The target is M9, from Myxoma virus.

Target sequence: MSRTLLRFLEDGAMSDVTVVAGDSTFLGHKVILSLHSDYFYRLFNGDFTSPDTVTLDATDDAVRTVFTYMYAGCDGLNDRTIDDLQSIIVLADYLGITKLVDECVRRIVSKVDVLNCVGVYTFAETYHITDLQRAAKTFLTELLGSKEAFEELSIPRRCGYRVKGNA

Starting minibinder: DSVPERIEQIYLEKLAEAREAIRELKEAGVPMDRETKKEVAATNLRKLYRAWMEYLDENGIDEAEVFDLRLMFLQRLANEIKAA

A model of the two together, with the target as the first chain:
């Protein structure tokens, strides 16, 4: 599209909130952020005065990726490392952007292998990302248990990963 | 020995086996590329997991009681193989 909401994020035109992440600053638009994020919706539309500055504990790249998603619908998750995806999913989950969390989970799961599956599980447990924790645990127990030992599989009761191999 | 001590002893045995497997591959001139590391990991992590389950089943121990401890050792073994 020749003119998009992403242009306003890039320009800061008509911005009404400043978002700070480390040394980086983003000029944002409360209505756009509230439309896509449960966190921002509650922050800007609660009973209290809406803040003009919001600080996020996240990397510049994670904020840029998540905000680009909110403004343009482009997730930019192709060819990302698991470390990048982990930074993005933590922020997306904190901000309550469920669709982006689901997309991150799918991409991380597609990259899970025997070398990283325990680390992915531990990460998901630490940050309480239930869908990722379940997917990583399922992969771990299926890999280690094989079909001969599938009765050892412990599937979390919470929502399972809904992609083909684990349903 | 206590349950945690047996869990660690089984880990140490399988770690030694994995180190020997890696050493034999390196001596044979096999490059430790990503696919070789995955194959070594799949074999040795599976051996470790199965040895633990055999021990736990034989002793009537609920595997959930030692799940976090076993995750720590699985991660250590995986990290050893990644670093090879």
């Amino acid at each position: 599209m020749s003119r998009t909401l992403l242009r306003f994020l890039e320009d800061g035109a008509m911005s009404d909130v400043t978002v700070v992440a480390g040394d980086s600053t983003f000029l944002g638009h409360k209505v756009i952020l509230s439309l896509h994020s449960d966190y921002f919706y509650r922050l800007f539309n609660g009973d209290f005065t809406s803040p003009d500055t919001v600080t996020l504990d996240a990397t510049d790249d994670a904020v840029r990726t998540v905000f680009t998603y909110m403004y343009a619908g482009c997730d930019g998750l192709n060819d990302r490392t698991i470390d990048d995806l982990q930074s993005i999913i933590v922020l997306a989950d904190y901000l309550g952007i469920t669709k982006l969390v689901d997309e991150c989970v799918r991409r991380i799961v597609s990259k899970v292998d025997v070398l990283n599956c325990v680390g992915v599980y531990t990460f998901a447990e630490t940050y309480h990302i239930t869908d990722l924790q379940r997917a990583a645990k399922t992969f771990l127990t299926e890999l280690l248990g094989s079909k001969e030992a599938f009765e050892e599989l412990s599937i979390p009761r919470r929502c399972g990963y809904r992609v083909k191999g684990n349903a | 020995d206590s349950v945690p001590e047996r869990i660690e002893q089984i880990y140490l045995e399988k770690l030694a086996e994995a180190r020997e497997a890696i050493r034999e591959l390196k001596e044979a001139g096999v490059p430790m590329d990503r696919e070789t590391k995955k194959e070594v990991a799949a074999t040795n992590l599976r051996k470790l997991y199965r040895a633990w389950m055999e021990y736990l089943d034989e002793n009537g121990i609920d595997e959930a009681e030692v799940f976090d401890l076993r995750l720590m050792f699985l991660q250590r073994l995986a990290n050893e193989i990644k670093a090879a």

All structures and binding effects here are model predictions, and experiments might show something different.

Trial 1 makes K82R in the starting design, the initial baseline, and is predicted to be harmless. On the binder's third helix, Lys82 hydrogen-bonds to the backbone of target Leu115 and also rests against that residue. Arginine keeps the bond but not the packing, and the baseline is unchanged.

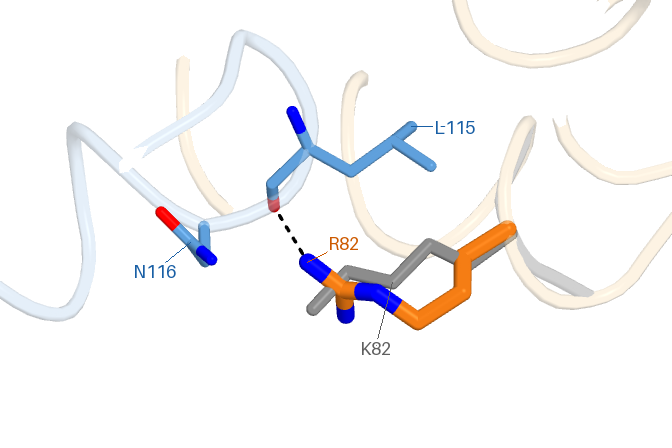
K82R beside target Leu115 and Asn116, with the old binder overlaid on the new pose, the old side chain gray, the new one orange and target residues blue. Only one of the repeated predictions is pictured each time, with dashes for its possible hydrogen bonds; the description keeps to bonds found in a majority of the models.

Trial 2, K82L, leaves the modelled interaction about as strong as before. Leucine cannot donate a side-chain hydrogen bond and, in a shifted pose, only grazes target Leu115. This suggests that the bond from Lys82 is dispensable, though the baseline keeps lysine.

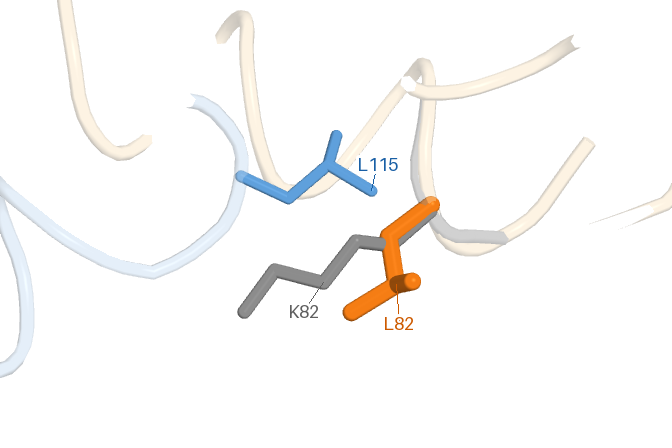
K82L near target Leu115, with the old binder overlaid on the new pose.

Trial 3 combines A18M+R46K+L74M, with no expected change in affinity. Binder position 18, on the first helix, has no lasting target contact as either residue. On the second helix, Arg46 hydrogen-bonds to the backbone of target Leu143, whereas Lys46 lies against Leu143 and Phe150. On the third, Leu74 sits against target Leu144, while Met74 only brushes it and Val118 as the pose shifts. Gains and losses could be cancelling, and the set is not kept.

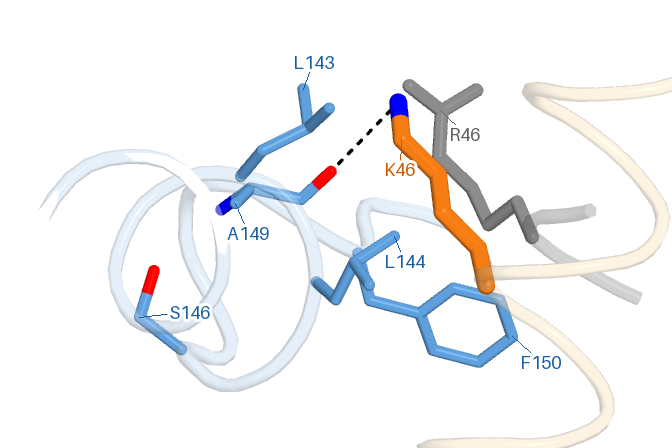
R46K among target Leu143, Leu144 and Phe150.

Trial 4, M53N, is predicted to be neutral. Neither methionine nor the smaller, polar asparagine steadily engages the target from this second-helix position, which probably explains the indifference. Met53 stays.

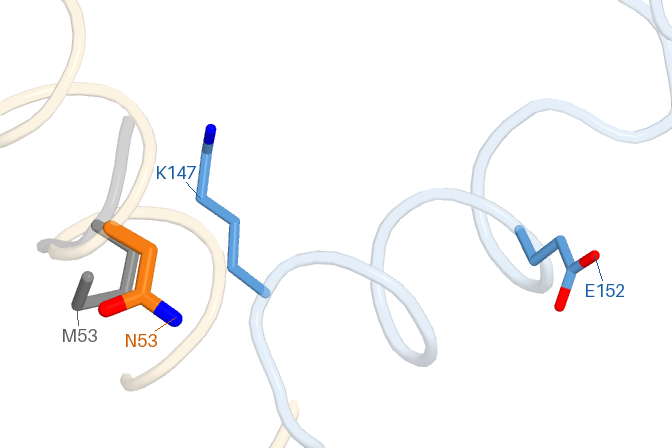
M53N with target Lys147 and Glu152.

Trial 5 introduces A78L, and the modelled interaction gets stronger. Ala78, on the binder's third helix, hardly reaches target Leu115. With some adjustment of the pose, leucine nestles against both Leu115 and Val118. The longer nonpolar side chain plausibly covers hydrophobic surface that a methyl group leaves open. A78L joins the baseline.

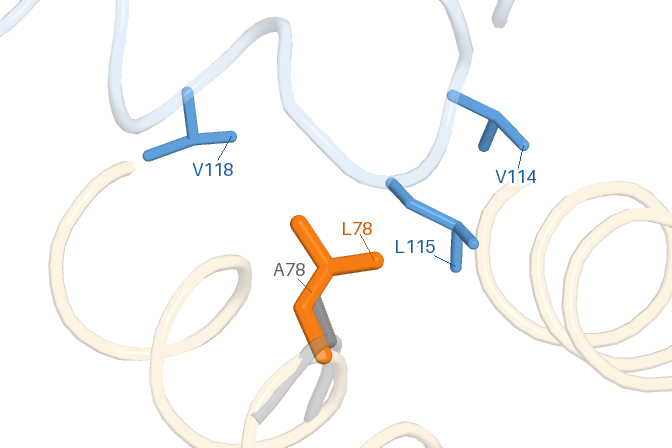
A78L with target Val114, Leu115 and Val118, the old binder superposed on the new pose.

Trial 6, Y49F, is predicted to be harmless. The pose moves, but this second-helix ring leans on target Leu144 with or without its hydroxyl, so the ring appears to supply the contact. The baseline keeps tyrosine.

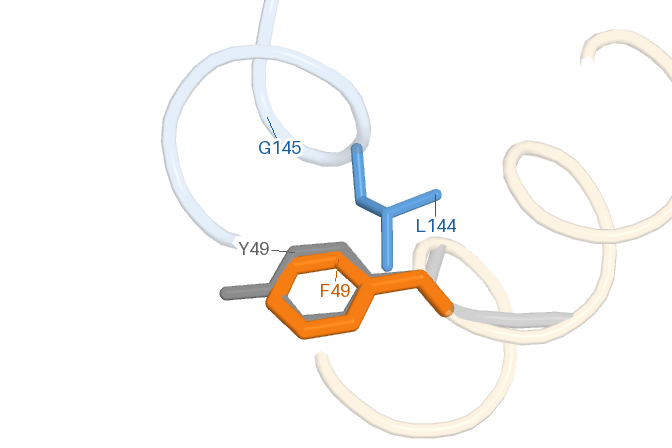
Y49F beside target Leu144 and Gly145, the old binder superposed on the new pose.

Trial 7, F67Y+L71F+L74R, is expected to reduce affinity sharply. In the baseline these third-helix residues form a nonpolar face: Phe67 meets target Tyr121 and Lys137, Leu71 meets Val118 and Tyr121, and Leu74 meets Leu144. The variant cannot be placed reliably on the target, so its contacts are unknown. A charge next to Leu144 or crowding by larger rings could be responsible, but no single mutation can be blamed. All are discarded.

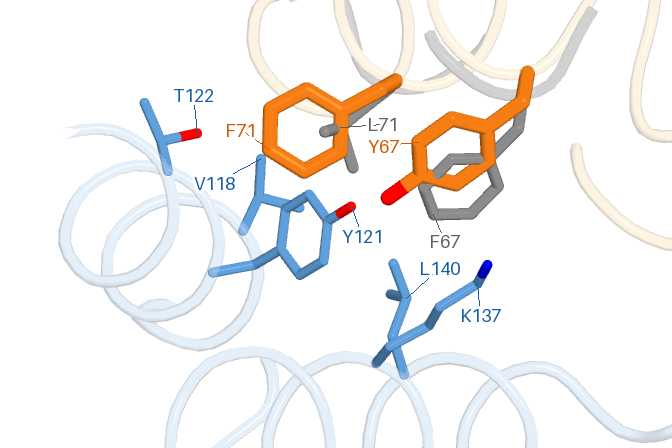
F67Y+L71F laid onto the earlier design's pose, near target Val118, Tyr121 and Lys137.

In trial 8, K38R leaves predicted affinity about level. Lys38, on the binder's second helix, lies along target Asp113, Val114 and Leu115. Arginine forms a salt bridge with Asp113 instead, the pose shifts, and binder Lys37 loses touch with Leu115. The charge pair may simply offset the lost packing, and Lys38 is retained.

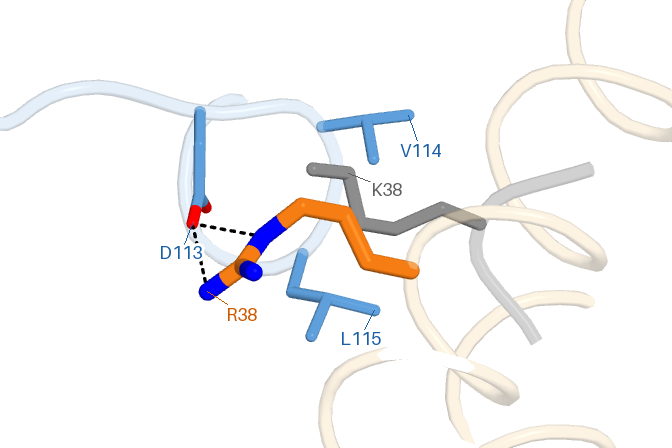
K38R with target Asp113, Val114 and Leu115.

Trial 9, T43I+Y49F+D68H, is predicted to be helpful. On the second helix, Thr43 has no stable partner, while Ile43 reaches target Leu153 in a shifted pose. Phe49 keeps the contact with target Leu144. On the third helix, Asp68 sits near the similarly negative target Glu125, whereas His68 touches that glutamate and hydrogen-bonds to it. Since Y49F alone was neutral, added packing and relief of repulsion are the likelier causes, though neither is isolated. All three mutations enter the baseline.

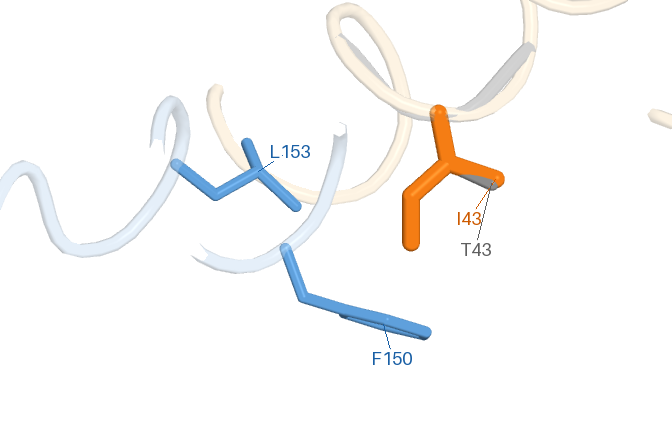
T43I near target Phe150 and Leu153, with the old binder overlaid on the new pose.

Trial 10 tests Q75F, and the modelled interaction holds steady. Gln75, on the third helix, contacts target Val118 and hydrogen-bonds to the backbone of Gly119, while phenylalanine touches both without the bond. Elsewhere, binder Thr36 and Lys47 gain hydrogen bonds to target Arg158 and Ser154, respectively, and binder Val40 meets Pro156. However, binder Leu74 leaves target Leu144, and Lys82 loses its bond to Leu115. These exchanges seem to balance, and Gln75 stays.

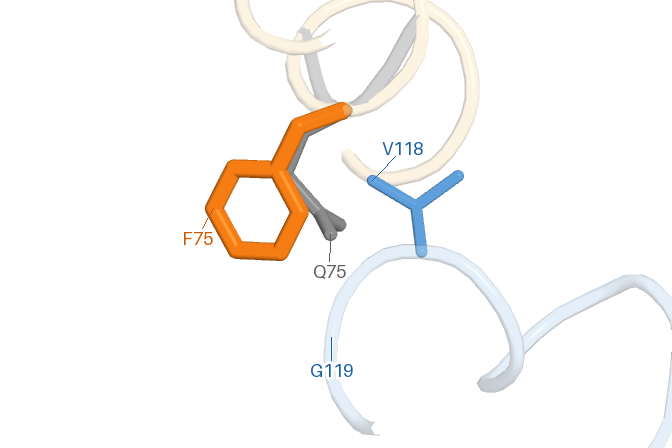
Q75F beside target Val118 and Gly119, with the old binder overlaid on the new pose.

Trial 11, L74M alone, is expected to enhance affinity. In the baseline, Leu74 touches target Val118 and Leu144. Methionine retains only Leu144, and binder Lys82 loses its hydrogen bond to the Leu115 backbone, so the contacts do not explain the gain. The same mutation was part of a neutral set in trial 3, which suggests that its effect depends on the surrounding sequence or was masked there. Met74 is carried forward.

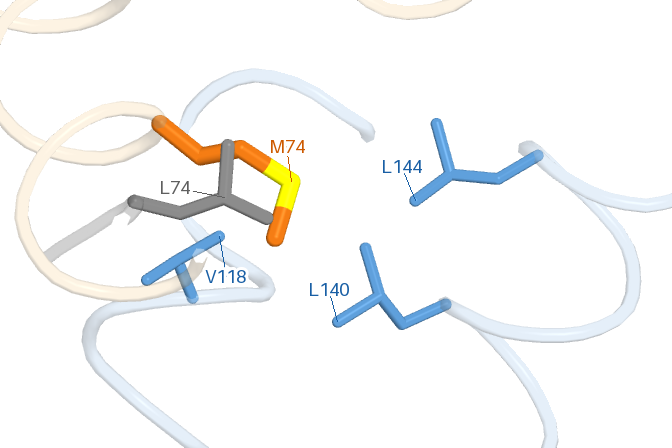
L74M among target Val118, Leu140 and Leu144.

Trial 12, V30W, is predicted to be harmless but no help. Val30, in a binder loop, makes no persistent target contact. Tryptophan hydrogen-bonds to the backbone of target Cys159 and lies against Cys159, Tyr161 and Arg162. The altered pose also brings binder Ala21 to target Ser154, and binder Leu25 to Ile155 and Cys159. Why this broader interface brings no advantage is unclear, and the baseline keeps valine.

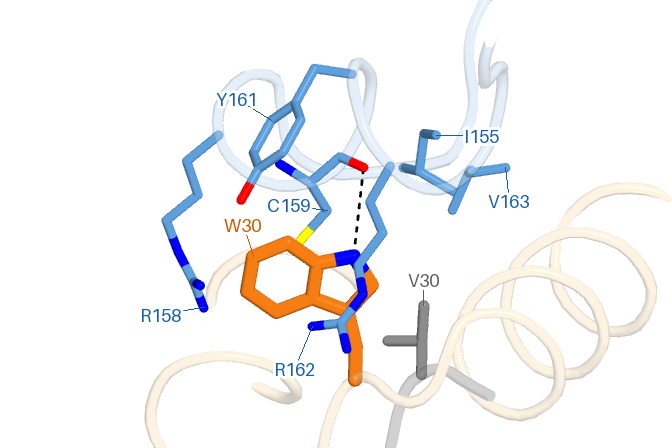
V30W with target Ile155, Cys159, Tyr161 and Arg162.

With E39Y in trial 13, expected affinity is essentially unchanged. Glu39, on the second helix, already rests on target Leu153, and tyrosine extends the contact to Pro156 and Tyr161. As in trial 12, reaching more of the target's C-terminal stretch seems to add little. The mutation is not adopted.

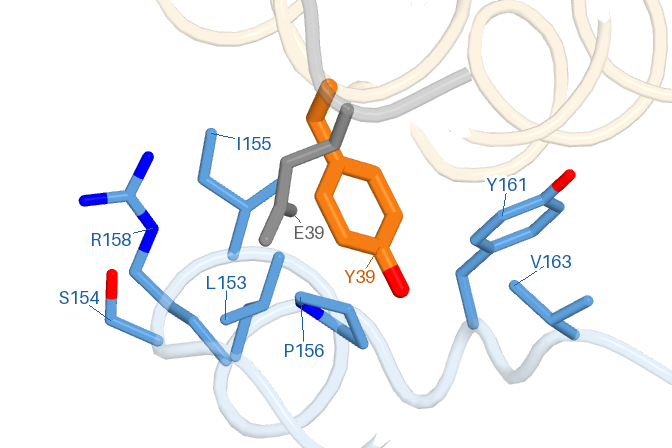
E39Y near target Leu153, Pro156 and Tyr161.

Trial 14, R50V, makes the modelled interaction neither stronger nor weaker. Arg50, on the second helix, pairs with target Glu151 in the baseline, having paired with Glu148 in the starting design. Valine gives up the salt bridge and settles against target Phe150 as the pose shifts. Nonpolar contact may compensate for the lost charge pair. Arg50 remains.

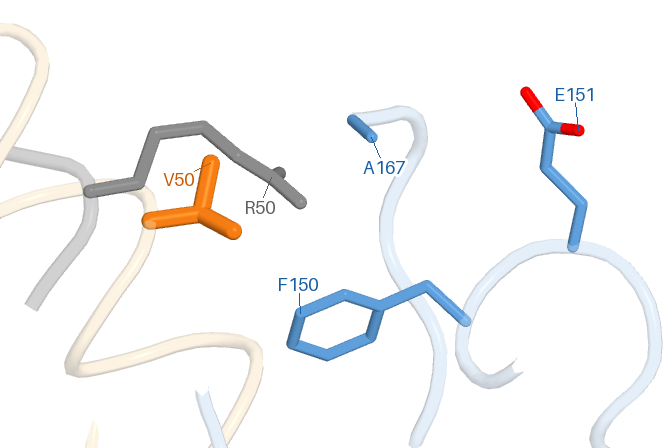
R50V with target Phe150, Glu151 and Ala167.

Trial 15, F67I, is predicted to be harmless. Phe67, on the third helix, sits against target Tyr121, while isoleucine has no consistent partner in the shifted pose. The aromatic contact therefore looks nonessential in this background. The baseline keeps phenylalanine.

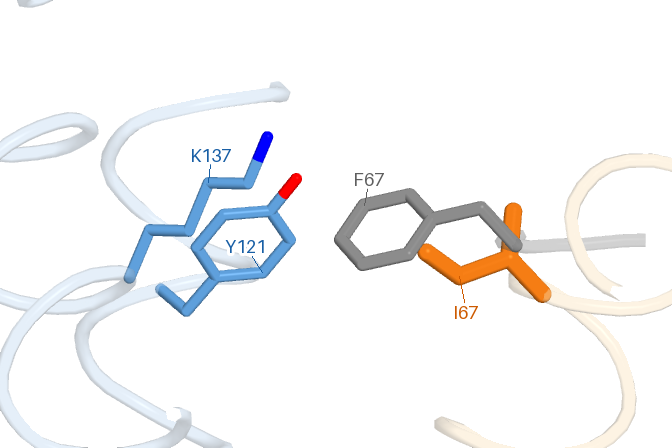
F67I with target Tyr121 and Lys137.

The best design overall is the baseline set in trial 11. It carries T43I+Y49F+D68H+L74M+A78L, has a confidently modelled interface and is predicted to be far better than the start.

Final sequence: DSVPERIEQIYLEKLAEAREAIRELKEAGVPMDRETKKEVAAINLRKLFRAWMEYLDENGIDEAEVFHLRLMFMQRLLNEIKAA

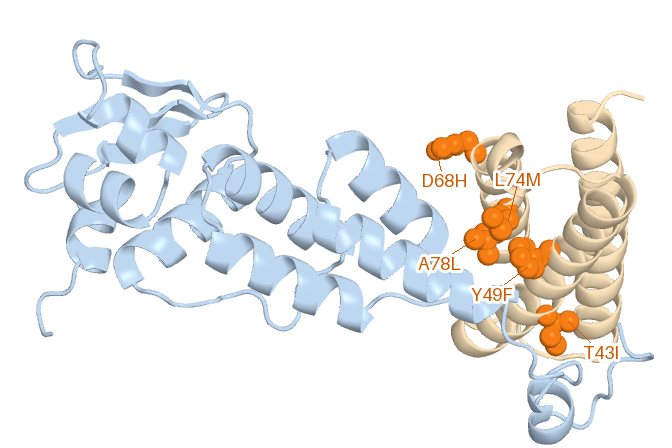
The final complex, with the target pale blue, the binder pale orange and side chains that differ from the start as orange spheres.

The predictions favor a binder whose second and third helices cover the target's hydrophobic residues. The clearest individual preferences are leucine over alanine at binder position 78, against target Leu115 and Val118, and, in the later background, methionine at 74, against Leu144. Around them, an aromatic ring at 49 meets target Leu144, Leu71 meets Tyr121, and Lys37, Lys38 and Ala41 cover the Val114 and Leu115 patch. Histidine at 68, facing target Glu125, and isoleucine at 43 are favored only as part of a group, and Ile43 is not among the final design's steady contacts.

Polar links run from binder Arg34 to target Asp113, from Arg50 to Glu151, and from Arg46 and Gln75 to the target backbone, although positions 50 and 75 also accept nonpolar residues. Positions 67 and 82 are similarly tolerant of the single mutations tried, and larger rings at 30 or 39 add contact without predicted benefit. The predictions argue against combining bulkier rings at 67 and 71 with arginine at 74 and, more tentatively, against placing an acidic side chain opposite target Glu125.